User: How does a small protein grip a surface where greasy side chains lie beside exposed backbone and acidic groups? That is the problem at this site on a CobQ/CobB/MinD/ParA nucleotide binding domain-containing protein, and the binder is an 80-residue minibinder.

Target sequence: MRVYGITNVKGGSGKTHATVHLAYHAAQQGQRVAVLDLDPTRQSVNWIEIAGLGLPAMALDIKQDDLEAYITQLRGDGDFDAIFIDTPANDRDATLETLLVSDVALIPVGVGTSDTGMLGTTERQVKRALQLRPDLKPFILINRAKFAPARERETEAECAKTGIPVLHNRIPLRGNYQAAAGKTPASEHYADVWNEVNA

Starting binder: RKSLEEKLDEAERLVRESEPDSEEEREKRERVLELIEEIRKGEVSSPQTVPLRFKVEGKNVDIFIFAYGKKVIVLIFKKR

Reply: Every structure and every effect on binding here is computed, with no experiment behind it. The starting binder lays its second and third strands across a nonpolar patch formed by the target's Pro56, Met58, Tyr70, Leu74 and Phe80. At the rim, binder Arg53 and Lys79 pair with target Asp65, and binder Lys7 with target Asp79. Each round edits the binder and is compared with the baseline, the best design so far.

User: Do phenylalanine 77 to tyrosine and lysine 79 to arginine together make a tighter or a looser binder?

Reply: Far looser, by prediction. In the baseline, Phe77 rests against the target's Tyr70, Gln73 and Leu74, while Lys79 pairs with target Asp65 and hydrogen-bonds to target Tyr70. The variant has no reliable modelled placement. An added hydroxyl or a bulkier cation may fit poorly, but the two edits cannot be separated.

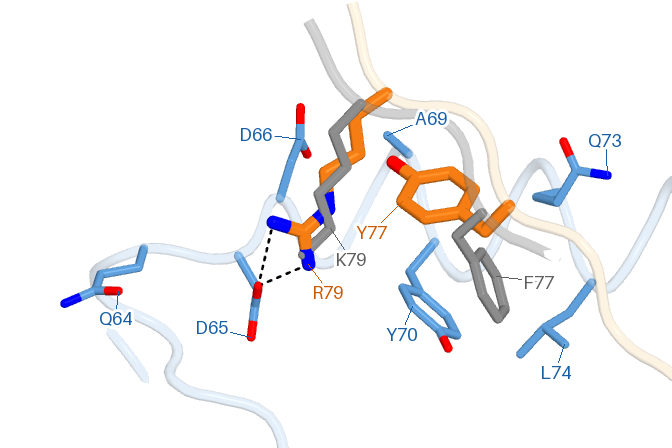
Phenylalanine 77 to tyrosine and lysine 79 to arginine near target Asp65 and Tyr70, with old side chains gray, new ones orange and target residues blue. In every panel, a dashed line is a polar contact in that particular model; some don't hold up in repeat predictions, and the text doesn't count them.

User: Tell me whether isoleucine 73 to tyrosine leaves binding better or worse.

Reply: Better, as modelled, and it becomes the baseline. On the third strand, isoleucine touches only target Phe80, whereas tyrosine also reaches target Pro56, so a broad ring probably covers this patch more fully. The binder shifts too. Its Phe66 trades target Ala57 for Gly54 and Leu55, its Tyr68 hydrogen-bonds to the backbone of target Gly52, and its Lys79 loses the salt bridge.

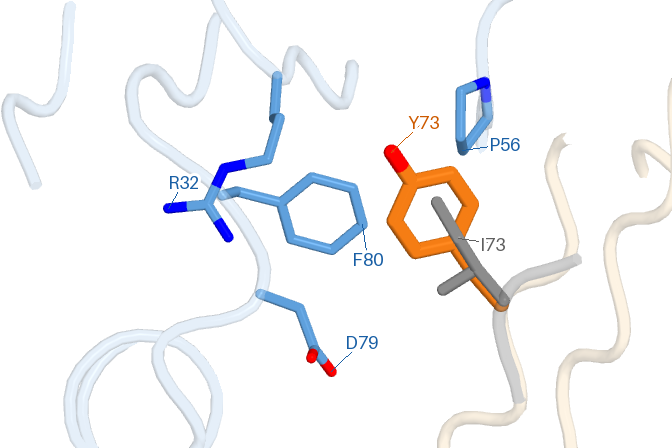
Isoleucine 73 to tyrosine, with target Pro56, Asp79 and Phe80.

User: Does tyrosine 68 to asparagine favour or disfavour binding?

Reply: It is predicted to disfavour it. The second-strand tyrosine lies over the target's Gly52 and Gly54 and hydrogen-bonds to the former's backbone. Asparagine bonds to target Gly54 instead and touches only that glycine. Glycines leave backbone exposed, which a flat ring likely covers better than a small amide.

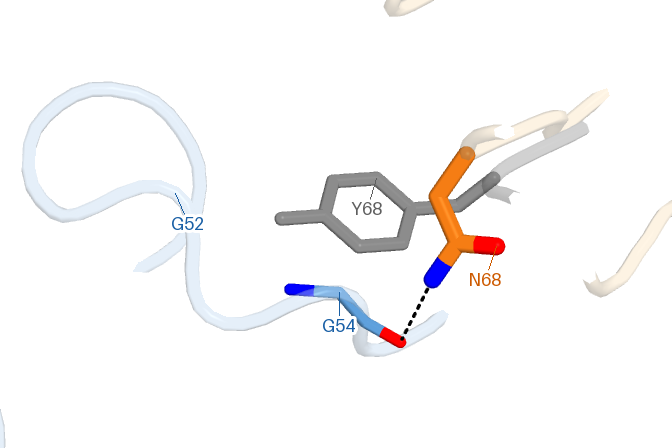
Tyrosine 68 to asparagine, with target Gly52 and Gly54.

User: Is phenylalanine 64 to proline an improvement?

Reply: No, a large predicted regression. Phe64, on the second strand, sits against the target's Ala57 and Met58, and with proline no trustworthy complex emerges. Proline removes both the aromatic ring and the backbone NH that a strand uses for pairing.

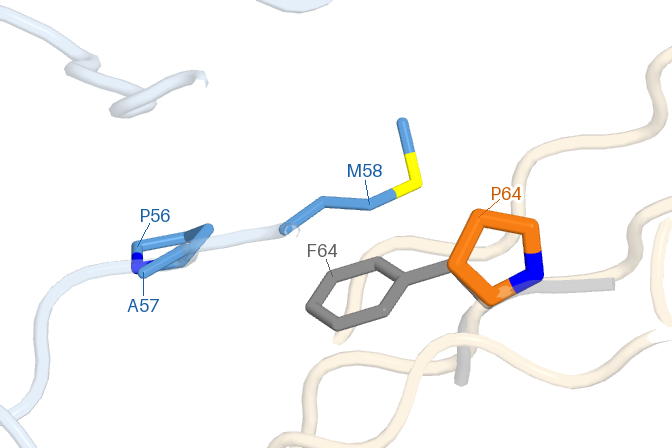
Phenylalanine 64 to proline, with target Pro56, Ala57 and Met58.

User: Would phenylalanine 64 to valine hurt how the binder sticks?

Reply: Yes, it is predicted to hurt badly. Valine keeps contact with target Met58 but not Ala57, and binder Leu75 loses target Met58 as well. Since valine is nonpolar and well suited to strands, the likely shortfall is size.

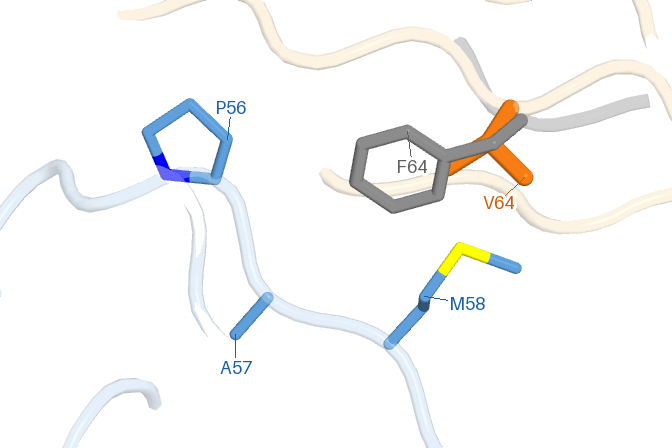
Phenylalanine 64 to valine, with target Pro56, Ala57 and Met58.

User: Is the isoleucine 76 to phenylalanine variant tighter or looser?

Reply: Much looser in the prediction. Either residue makes a hydrogen bond involving backbone with target Gln73, and binder Lys79 even regains its salt bridge to target Asp65. The contacts do not explain the loss.

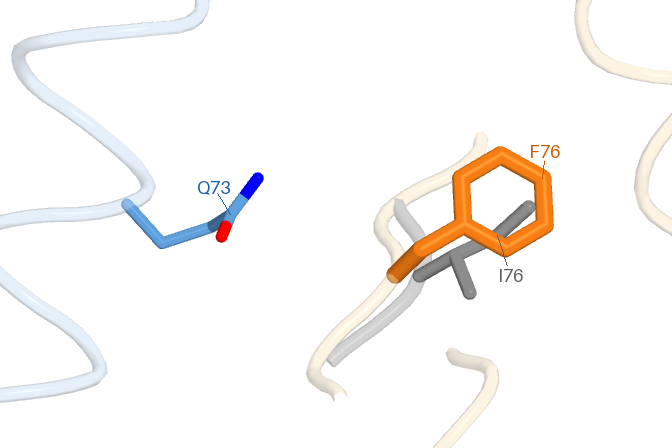
Isoleucine 76 to phenylalanine, with target Gln73.

User: Is binding better or worse with lysine 7 to isoleucine?

Reply: Worse, as computed. From the first helix, Lys7 forms a salt bridge with target Asp79, while isoleucine makes no lasting contact. Binder Tyr68 also loses its hydrogen bond. New contacts from binder Phe64 to target Tyr70 and binder Lys79 to target Asp65 do not compensate, suggesting that this charge pair matters.

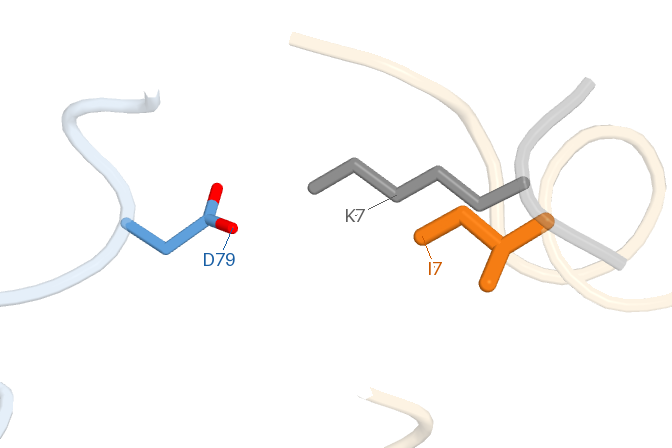
Lysine 7 to isoleucine, with target Asp79.

User: Comment on whether asparagine 60 to arginine with aspartate 62 to histidine favours binding.

Reply: The pair is predicted to favour it, and both edits enter the baseline. On the second strand, Asn60 has no persistent partner, but arginine hydrogen-bonds to target Gln64, including its backbone. Asp62 sits near target Asp65, like charge against like. Histidine removes that repulsion, keeps the hydrogen bond to target Tyr70 and adds contact with target Met58. Binder Leu75 loses that methionine, and binder Tyr68 its hydrogen bond. Either edit could account for the gain.

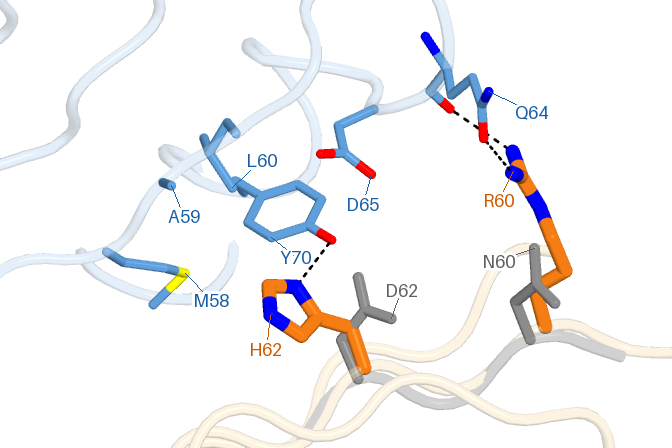
Asparagine 60 to arginine and aspartate 62 to histidine, with target Met58, Gln64, Asp65 and Tyr70.

User: Does tyrosine 73 to phenylalanine represent an improvement?

Reply: Yes, a predicted improvement, and it is carried forward. Both rings touch the target's Asp79 and Phe80, but phenylalanine exchanges target Pro56 for Leu74. Without a hydroxyl, it may settle more easily among nonpolar side chains. Binder Lys7 gains a salt bridge to target Asp77 and binder Pro47 meets target Gly54, while binder Leu75 moves from target Leu74 and Phe80 to Met58.

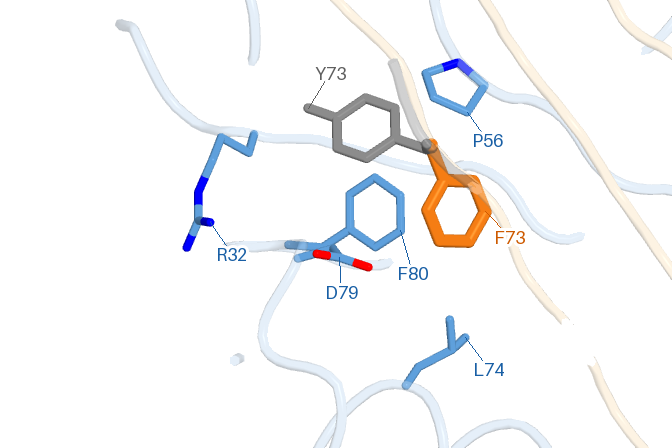
Tyrosine 73 to phenylalanine, with target Pro56, Leu74, Asp79 and Phe80.

User: Would glutamate 37 to arginine hurt?

Reply: No real effect is predicted, so the baseline stays. This position is on the second helix, and neither residue engages the target, which probably explains why reversing the charge matters so little.

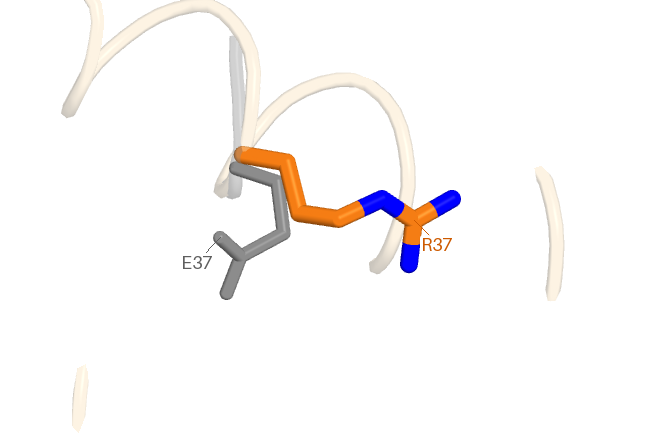
Glutamate 37 to arginine, with no target residue close enough to draw.

User: Do glutamate 57 to lysine and phenylalanine 73 to tyrosine give a tighter or a looser binder?

Reply: A looser one, as modelled. Loop position 57 makes no sustained contact either way. Tyr73 returns from target Leu74 to Pro56, binder Lys7 loses target Asp77, and binder Leu75 shifts back. This largely reverses the changes seen with phenylalanine, so the tyrosine is the likelier cause, though the lysine is not tested alone.

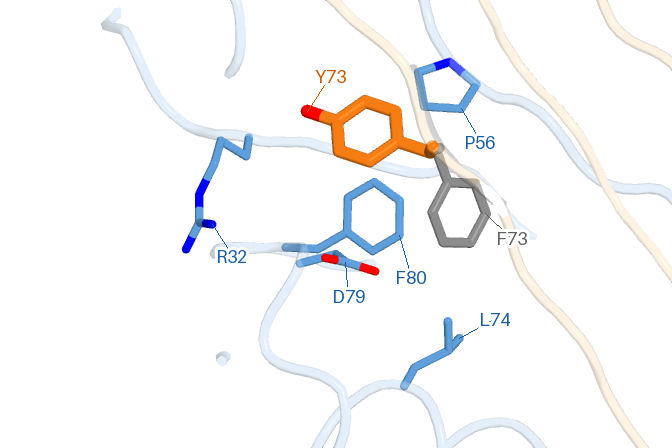
Phenylalanine 73 to tyrosine, with target Pro56, Leu74, Asp79 and Phe80.

User: Does lysine 79 to glutamine leave binding better or worse?

Reply: Far worse, by prediction. At this stage the third-strand lysine only grazes target Asp66, whereas glutamine hydrogen-bonds to the backbone of target Gln64. The contacts alone do not account for the drop. Perhaps a positive charge helps near the target's Asp65 and Asp66 even without a close pair.

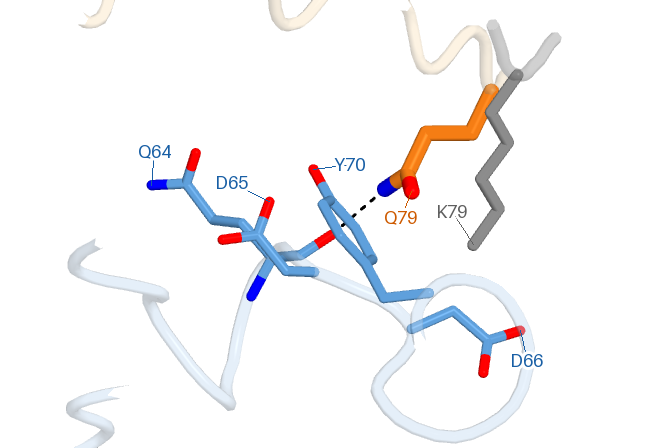
Lysine 79 to glutamine, with target Gln64, Asp65 and Asp66.

User: Does phenylalanine 64 to arginine favour or disfavour binding?

Reply: It strongly disfavours it in the model. The ring's contacts with target Ala57 and Met58 give way to a complex too uncertain to interpret. Arginine has length, but its charged tip is probably a poor match for this nonpolar spot.

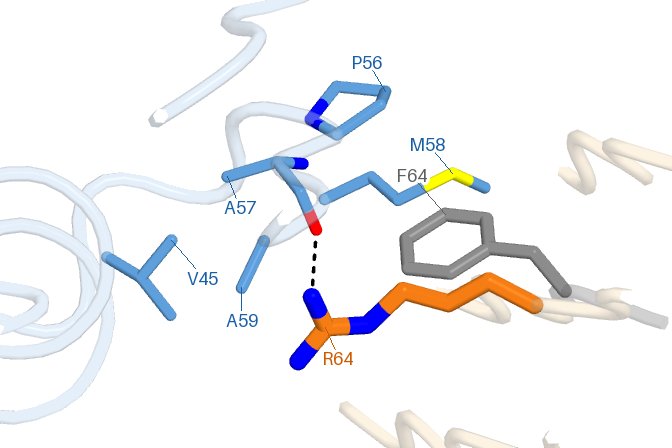
Phenylalanine 64 to arginine, with target Pro56, Ala57 and Met58.

User: Is arginine 60 to phenylalanine an improvement?

Reply: No, a large computed regression. Arg60 now just brushes target Gln64, yet with phenylalanine the binder has no dependable placement. So light a contact explains little, although this edge may prefer polar residues, as asparagine and arginine both are.

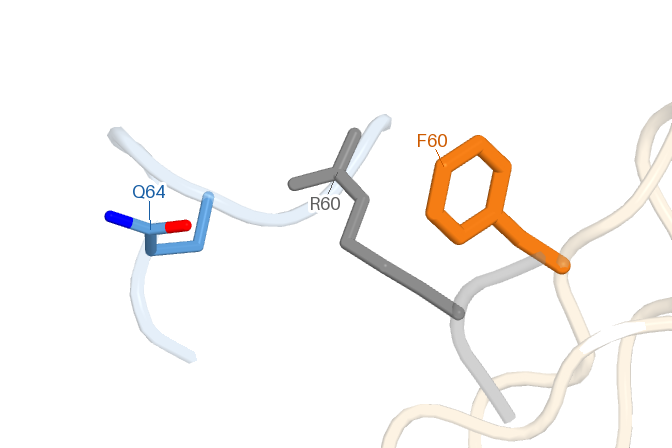
Arginine 60 to phenylalanine, with target Gln64.

User: Would glutamate 27 to arginine hurt?

Reply: No, predicted binding is about equal, and the edit is not kept. Neither side chain on this part of the second helix holds on to the target. Added positive charge away from the interface seems to offer nothing.

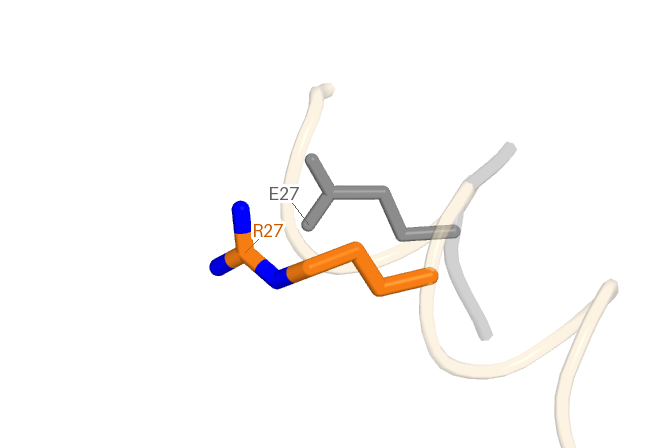
Glutamate 27 to arginine, with no target residue close enough to draw.

User: On the current baseline, is phenylalanine 64 to proline tighter or looser?

Reply: Far looser, the prediction says. This time a complex can be modelled, with proline touching target Met58 but not Ala57. Binder Phe66 picks up both, but binder His62 loses target Met58, binder Lys7 loses target Asp77 and binder Pro47 loses target Gly54. As with valine, a small residue apparently cannot stand in for the ring.

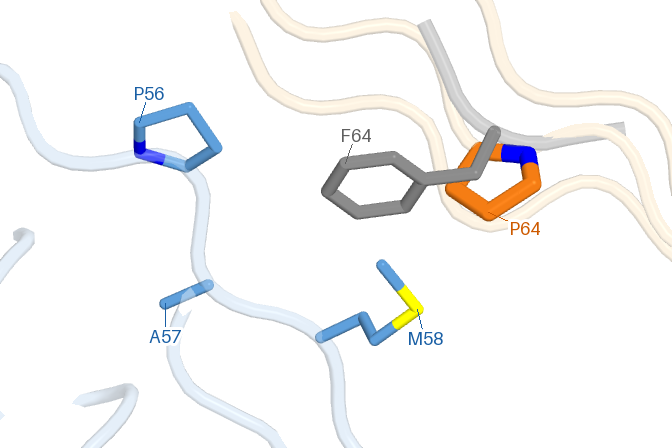
Phenylalanine 64 to proline, with target Pro56, Ala57 and Met58.

User: Which design comes out best overall?

Reply: The one carrying asparagine 60 to arginine, aspartate 62 to histidine and isoleucine 73 to phenylalanine. Its modelled interface is confident, and it is predicted to bind far better than the start.

Final binder: RKSLEEKLDEAERLVRESEPDSEEEREKRERVLELIEEIRKGEVSSPQTVPLRFKVEGKRVHIFIFAYGKKVFVLIFKKR

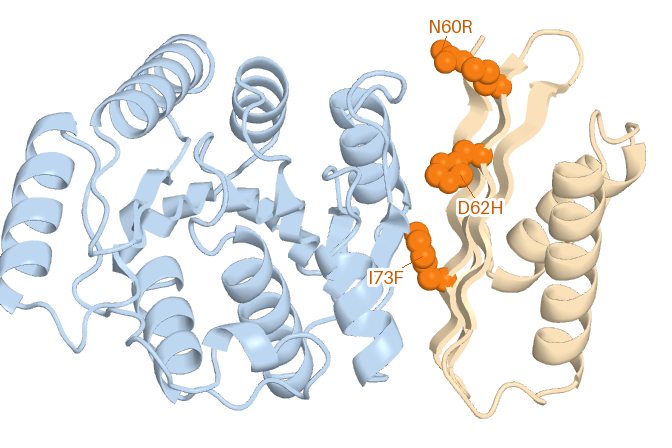
The whole final complex, with the target pale blue, the binder pale orange and side chains that differ from the start as orange spheres.

User: What does this target want from a binder?

Reply: The predictions favour an aromatic face on two strands. Binder Phe64 covers target Ala57 and Met58, binder Tyr68 covers target Gly54, and position 73 does best with phenylalanine against target Leu74 and Phe80. Binder Phe66, Leu75 and Phe77 complete that face, though none is tested alone.

At the acidic rim, the predictions favour binder Lys7 beside target Asp77 and Asp79, lysine at binder position 79, and Arg60 together with His62. Binder Arg53 pairs with target Asp65, but is never varied.

They argue against small or charged residues at binder position 64, shrinking Tyr68, putting phenylalanine at 60 or 76, neutralising either lysine, and combining Tyr77 with Arg79. Charge reversals at 27 and 37, away from the target, are expected to change little.